An antibody Fv against a helical site on 14-3-3 epsilon

The site on 14-3-3 epsilon (tyrosine 3-monooxygenase/tryptophan 5-monooxygenase activation protein, epsilon polypeptide) is a helical surface where methionine, leucine and isoleucine lie among acidic and basic side chains. A binder has to cover the nonpolar parts while leaving the neighboring charges either a partner or access to water. All structures and outcomes here are computed predictions, and none has been tested at the bench.

Target: MDDREDLVYQAKLAEQAERYDEMVESMKKVAGMDVELTVEERNLLSVAYKNVIGARRASWRIISSIEQKEENKGGEDKLKMIREYRQMVETELKLICCDILDVLDKHLIPAANTGWQKQLLMTQLQNWTR

Starting Fv: VH: QVQLQQSGPRLVRPSQTLSLTCAISGDSISRFSAAWSWIRQSPSRGLEWLGRTHPFNPGGNKYAVSVESRITVNPDTSRNQFTLQLNSVTPEDTALYYCARDPGRPSIGFGFDYWGQGTLVTVSS VL: QSALTQPASVSGSPGQSITISCTGTSSDLSRHRPVHWYQQHPDKAPKVLLYENSKRASGVSSRFSGSKSGNTASLTISGLQAEDQADYHCQSVAGLFRTVFGGGTKLTVL

In silico complex, binder last:
Amino acid sequence: MDDREDLVYQAKLAEQAERYDEMVESMKKVAGMDVELTVEERNLLSVAYKNVIGARRASWRIISSIEQKEENKGGEDKLKMIREYRQMVETELKLICCDILDVLDKHLIPAANTGWQKQLLMTQLQNWTR
Amino acid sequence: QVQLQQSGPRLVRPSQTLSLTCAISGDSISRFSAAWSWIRQSPSRGLEWLGRTHPFNPGGNKYAVSVESRITVNPDTSRNQFTLQLNSVTPEDTALYYCARDPGRPSIGFGFDYWGQGTLVTVSS
Amino acid sequence: QSALTQPASVSGSPGQSITISCTGTSSDLSRHRPVHWYQQHPDKAPKVLLYENSKRASGVSSRFSGSKSGNTASLTISGLQAEDQADYHCQSVAGLFRTVFGGGTKLTVL
């Protein structure tokens, strides 16, 4: 049984099922093997994190629009709930960014074989976390 | 004032299911930002987070790897409470069990500002 | 084993300062992860002291301060008082949305 190949296949299944948290977990296990990722594996990890962050960014934009509209109406009770929901999304974004930085620091950069690959990884992950 | 009041049995036999309830006052389990966790404490393991429910954000629902095959944390919005179910218990599950609130603020994300009083559960035949 | 390492015990005299460390392995506590601190008196539930490494919770004395450098977080208590005698726990977030605690530190005020 090839655990690395199975994990990559699990990530592809999770992508098709739109279960991006599971996709991240599978590809983090691959990164944790501390062997430089192939192009395919790096792209899968990138897609997984982009979707996990993207969902929260989309939620943040929607709730921020609802907040602005409700501020114009002056509904204080609803505003409290809206702001609490936005804060929850911001918390999740912060913690996902922590997770990305951990994977980069602990596994991806140490396993990269060249300085150019290290620099490319940093640029891609910085674009994800901006 | 937010208060978390725990209830449930203090003695459970091996292989049975441990069930605990945490009733919430001064806050609503339906508040969008909050997550609700169970944490246990033993002399050998210290504090151990077991899992959480996040009723309005299932992406925040998680269980600790050590118990994920046996644990369920469920909200009960009609009673403003949440429950722990831990299946197939062994004496190693003997601990002081706490419920706790994560208020959902970016500054204390997945930290715990209010805790229940604790329930000592013994697993023994 | 706890993923976050704290000393089992520390002690100090009234008026002194003490520091409690919380060190993670590179897999569990990184320089990027926030650390929260809890105080627990005997037979009581924990109470949050510090969040995000250094921010004090509401009502917490400025005698409690925190810092984090690399994989090590520190809780410092200045002007030690008898009521500070308690257990202290550090906590962080591991992976996607999982929580880990330190083993706890018993502080004795002599």

Numbering runs sequentially along each chain and follows no antibody scheme. Binder residues are marked VH or VL. Each step is built on, and compared with, the best design so far, called the reference.

Step 1. When VH S33->K / VL S30->R / VL P34->M is modeled, the complex with the target is destabilized. In the reference, VH S33 in CDR-H1 rests against target E84, while in CDR-L1, VL S30 hydrogen-bonds to target D102 and VL P34 lies on target L95. The variant cannot be placed reliably, so its contacts are unknown. Longer side chains may crowd these close approaches, but no single substitution can be blamed. The starting design remains the reference.

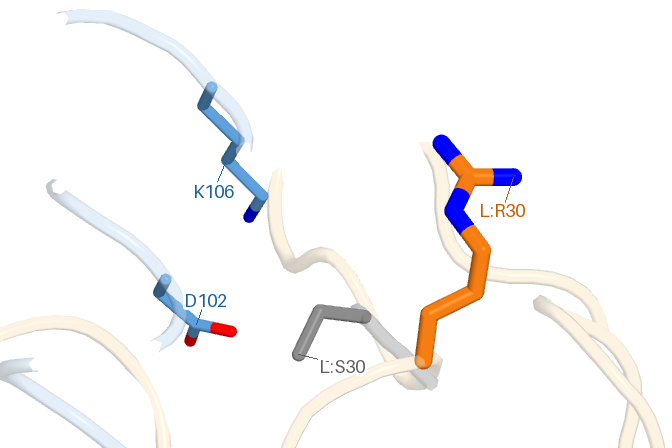
VL S30->R near target D102 and K106, with the variant overlaid on the earlier pose, the old side chain in gray, the new one in orange and target residues in blue. Each close-up shows one of several predicted models, with close polar atoms joined by dashes; the text follows the consensus of the predictions, so the two can differ.

Step 2. Model output for VH R31->S / VH G104->M / VH G109->A: improved binding to the target. In CDR-H1, VH S31 gives up the salt bridge and packing that arginine makes with target E84. In CDR-H3, both glycines only graze the target, whereas VH M104 lies against target M88 and hydrogen-bonds through its backbone to target T91, and VH A109 meets target L95. VH P106 also gains contact with target E90. The added nonpolar cover plausibly outweighs the lost ion pair, though the contributions cannot be separated. All three substitutions are carried forward.

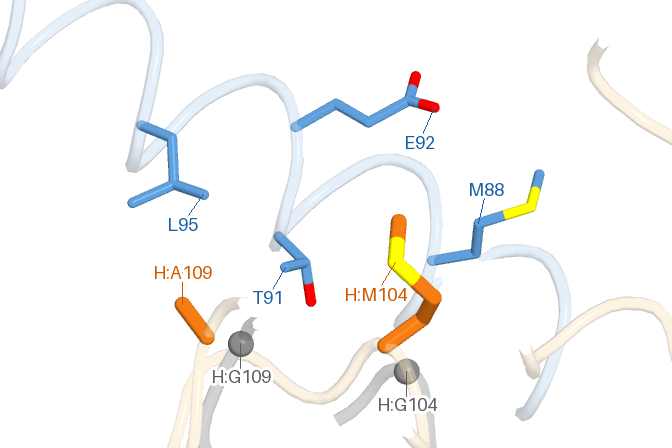
VH G104->M and VH G109->A with target M88, T91, E92 and L95.

Step 3. The model says VH R105->E leaves the interface with the target about as strong as before. This CDR-H3 residue binds target T91 through its backbone, and glutamate keeps that hydrogen bond, which may be why reversing the charge matters so little. Elsewhere, VH S31 gains a hydrogen bond to target E84 and VH F32 reaches target M88, with no net benefit. The reference is unchanged.

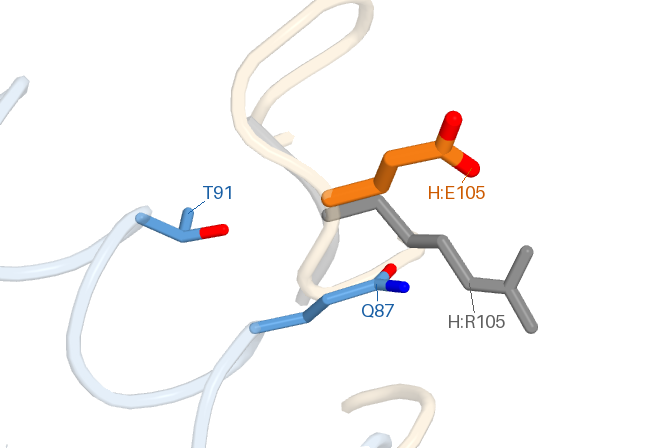
VH R105->E with target Q87 and T91.

Step 4. The VL S30->E variant, set against the reference, is predicted to be a weaker binder of the target. The serine sits against target D102 and hydrogen-bonds to it, while the glutamate finds no lasting partner. A hydroxyl can donate a hydrogen bond to aspartate; a second carboxylate cannot, and is probably repelled by this acidic stretch. Serine stays.

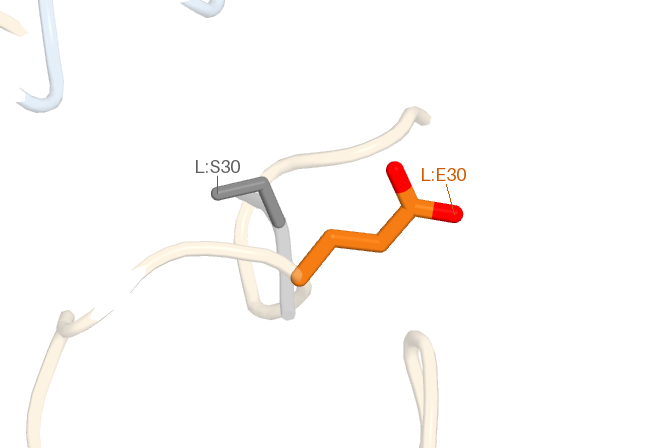
VL S30->E, with the old binder overlaid on the new pose and no target residue near enough to draw.

Step 5. The VH N57->Y / VL L29->E / VL P34->L variant is expected to bind the target far less tightly than the reference. Before the change, VH N57 in CDR-H2 hydrogen-bonds to target E92, the backbone of VL L29 bonds to target K106, and VL P34 covers target L95. Afterward there is no dependable binding arrangement to inspect. As in step 1, this coincides with replacing VL P34, so the proline may help shape CDR-L1, but other substitutions accompany it both times. None is kept.

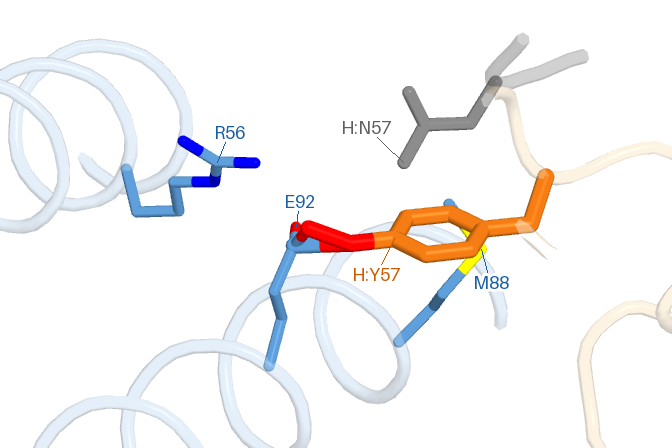
VH N57->Y with target R56, M88 and E92.

Step 6. When VH P103->V is modeled, the complex with the target is stabilized. Neither proline nor valine at this CDR-H3 position holds a contact with the target. The gains appear elsewhere, as VH R105 settles against target Q87 and VL R33 against target C98. The effect therefore seems indirect: removing the proline ring frees the backbone and may let the loop seat better. Valine joins the reference.

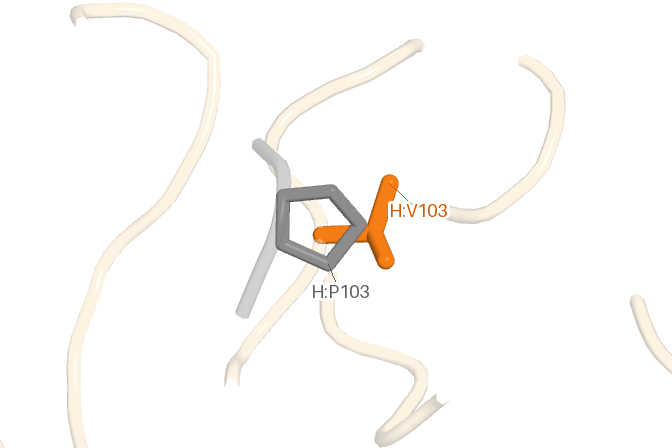
VH P103->V, with no target residue near enough to draw.

Step 7. Model output for VH R105->F: severely impaired binding to the target. Phenylalanine still leans on target Q87, but the backbone hydrogen bond to target T91 is gone. VH S33 also leaves target E84, and VH P106 leaves target E90. New packing of VH F56 against target M88 and a salt bridge from VH K62 to target D21 do not compensate. Since glutamate is tolerated here, the likely cause is a rigid ring displacing the loop, more than the loss of positive charge. Arginine stays.

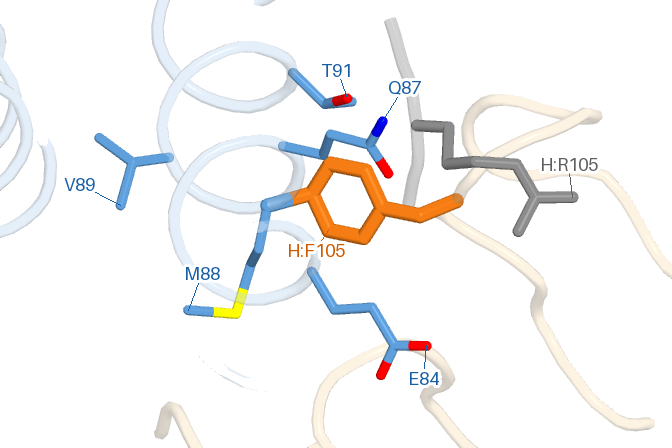
VH R105->F with target E84, Q87, M88, V89 and T91.

Step 8. The model says VL R98->K leaves the strength of the interface essentially intact. The CDR-L3 arginine forms a salt bridge with target E25, whereas lysine, despite its matching charge, makes no persistent contact. That ion pair apparently contributes little, as is common where water competes for the charges. The substitution is not adopted.

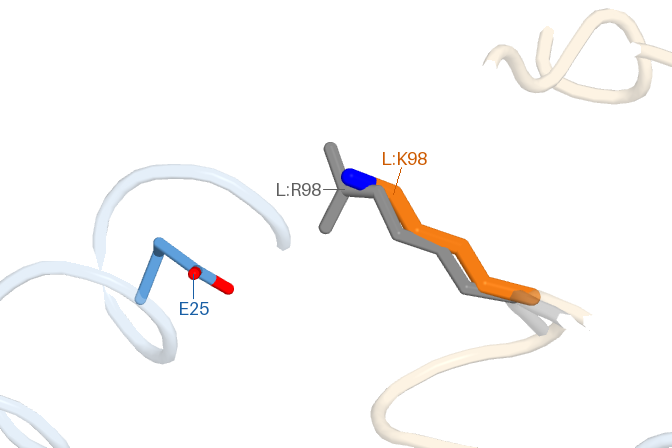
VL R98->K with target E25.

Step 9. The VH G60->L variant, set against the reference, is a stronger predicted binder of the target. Glycine at this CDR-H2 position has no stable contact, while leucine reaches target M88. VH N57 now also packs against that methionine, and VH F110 against target T91. A branched hydrocarbon suits the flexible, nonpolar methionine side chain and probably helps shield it from water. Leucine is carried forward.

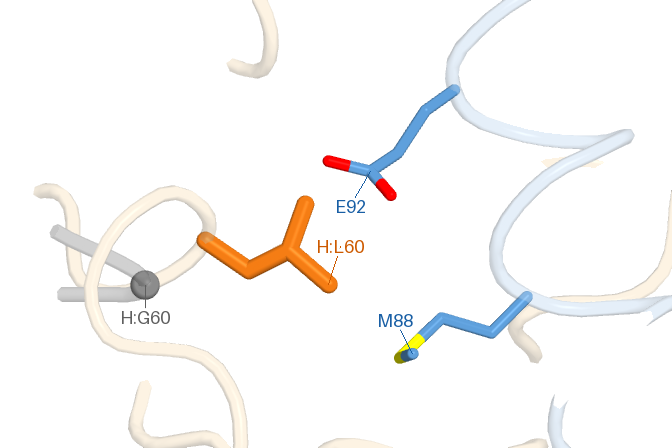
VH G60->L with target M88 and E92.

Step 10. The VL F97->I variant should, by prediction, bind the target far less tightly than the reference. The CDR-L3 phenylalanine spans target E92, L95 and I96, and isoleucine holds none of them. The binder shifts, and the backbones of VL S26 and VL L29 lose their hydrogen bonds to target K106. Hydrophobicity alone seems insufficient: the reach and flat face of the ring may help position the whole light chain. Phenylalanine stays.

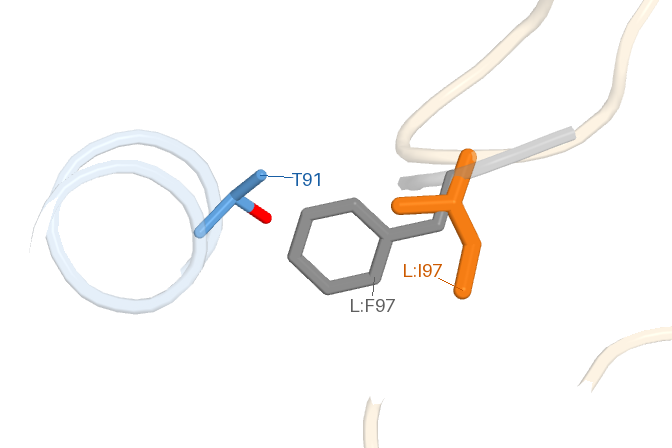
VL F97->I with target T91, the old binder overlaid on the new pose.

Step 11. When VH P106->D / VL V93->F / VL F97->W is modeled, the complex with the target is strongly destabilized. VH P106 lies against target Q87 and E90 and bonds through its backbone to target K94, whereas aspartate only brushes target Q87, perhaps repelled by the nearby glutamate. In CDR-L3, VL F93 loses the valine's contact with target L95, while VL W97 retains the phenylalanine's partners.

Elsewhere, VH M104 gains packing against target M88 and T91, and the VH S107 backbone picks up target K94. However, VH N57 and VH L60 come off target M88, and VH R105 loses its bond to target T91. The first two substitutions look the more disruptive, but this combination cannot clear tryptophan. The reference stands.

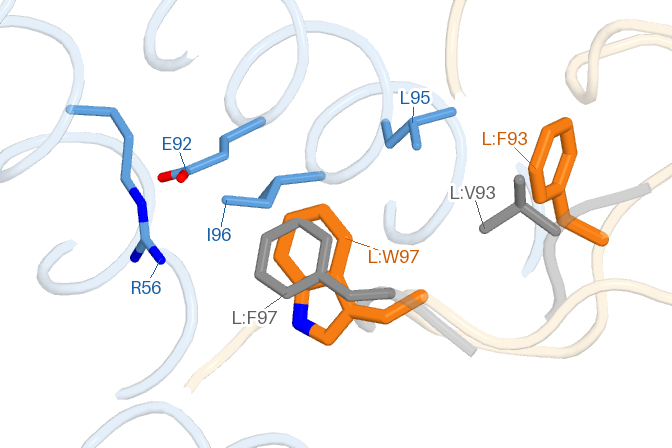
VL F97->W and VL V93->F with target R56, E92, L95 and I96.

Step 12. Model output for VH F32->E / VH M104->Q / VL G95->Y: impaired binding to the target. VH F32 in CDR-H1 covers target M81, E84, Y85 and M88, while glutamate merely skims target M81. VH Q104 contacts target M88 but lacks the backbone bond to target T91. In CDR-L3, VL Y95 lies against target K28 and D99, which glycine hardly reaches. Its neighbor VL L96 trades packing against target I96 and D99 for contact with target E25 and a backbone bond to target D99. Swapping a ring for a charge over a largely nonpolar patch is a plausible cost, although it is not isolated here. All three are dropped.

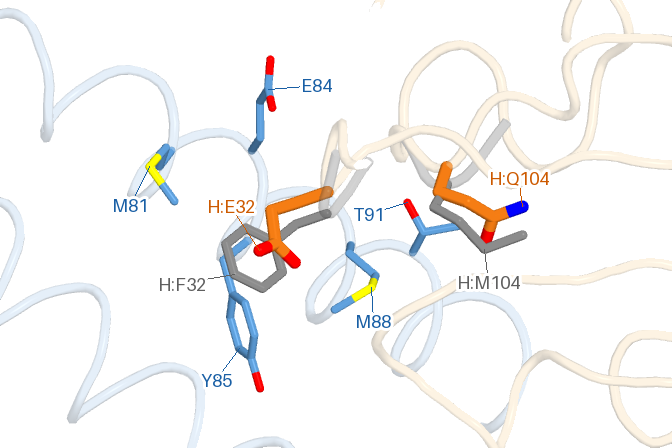
VH F32->E and VH M104->Q with target M81, E84, Y85, M88 and T91.

Step 13. The model says VH S33->H neither strengthens nor weakens the interface appreciably. Histidine keeps the serine's contact with target E84 and adds a hydrogen bond, but VH S31 loses its own bond to that carboxylate, so one donor seems simply to replace another. Added contacts of VH L60 with target E92 and VH M104 with target M88 bring no clear advantage. Serine stays.

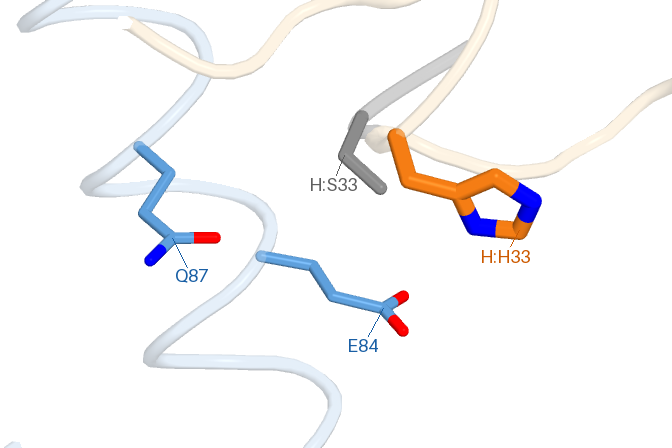
VH S33->H with target E84 and Q87.

Step 14. The VH M104->K variant, set against the reference, is computed to be a roughly equivalent binder of the target. Lysine preserves the backbone bond to target T91, lies along target M88 and adds a main-chain hydrogen bond with it, while VH F32 loses touch with that methionine. The long aliphatic stem of lysine can probably stand in for methionine, with gains and losses canceling. The reference keeps VH M104.

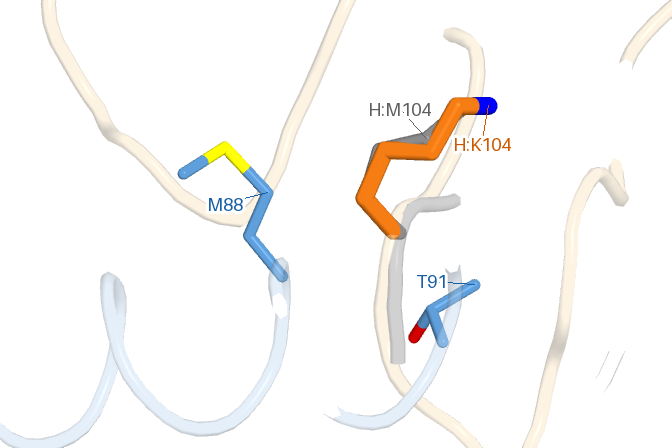
VH M104->K with target M88 and T91.

The best design is the reference set in step 9, carrying VH R31->S / VH G60->L / VH P103->V / VH G104->M / VH G109->A with VL unchanged. It is predicted to bind far better than the starting Fv, and its interface is modeled with moderate confidence.

Final Fv: VH: QVQLQQSGPRLVRPSQTLSLTCAISGDSISSFSAAWSWIRQSPSRGLEWLGRTHPFNPGLNKYAVSVESRITVNPDTSRNQFTLQLNSVTPEDTALYYCARDVMRPSIAFGFDYWGQGTLVTVSS VL: QSALTQPASVSGSPGQSITISCTGTSSDLSRHRPVHWYQQHPDKAPKVLLYENSKRASGVSSRFSGSKSGNTASLTISGLQAEDQADYHCQSVAGLFRTVFGGGTKLTVL

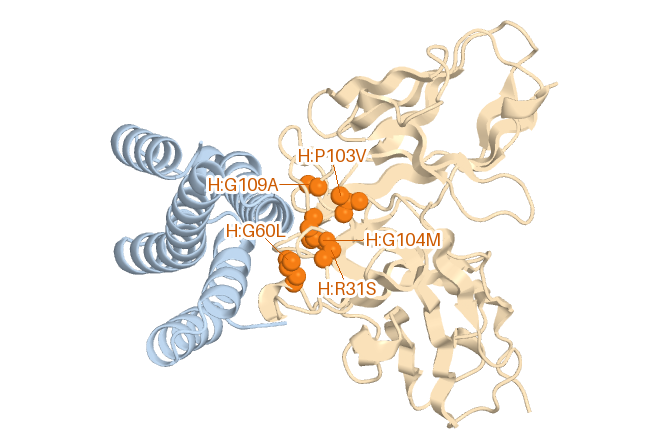
The whole final complex, with the target in pale blue, the binder in pale orange and the side chains that differ from the start as orange spheres.

The predictions favor nonpolar cover around target M88 and L95. On the M88 side, that means an aromatic ring at VH 32 and a leucine at VH 60. On the L95 side, it means phenylalanine at VL 97, supported by VH F110 and the compact VH A109, VL P34 and VL V93. The evidence is most direct for VH 60 and VL 97; the others rest on contacts or grouped substitutions. Between these patches, the favored CDR-H3 holds target T91 through its backbone, with valine in place of proline at VH 103 and flexible side chains next to it: methionine or lysine at VH 104, arginine or glutamate at VH 105.

Along the acidic stretch of target D99, D102 and D105, the predictions favor a small hydrogen-bond donor at VL 30, beside the salt bridges of VL R31 and VL R33. The ion pairs with target E25 and E84 appear dispensable. The predictions argue against a carboxylate at VL 30, phenylalanine at VH 105 and isoleucine at VL 97. Less certainly, they also disfavor acidic residues at VH 32 or VH 106 and larger side chains at VL 34 or VL 93.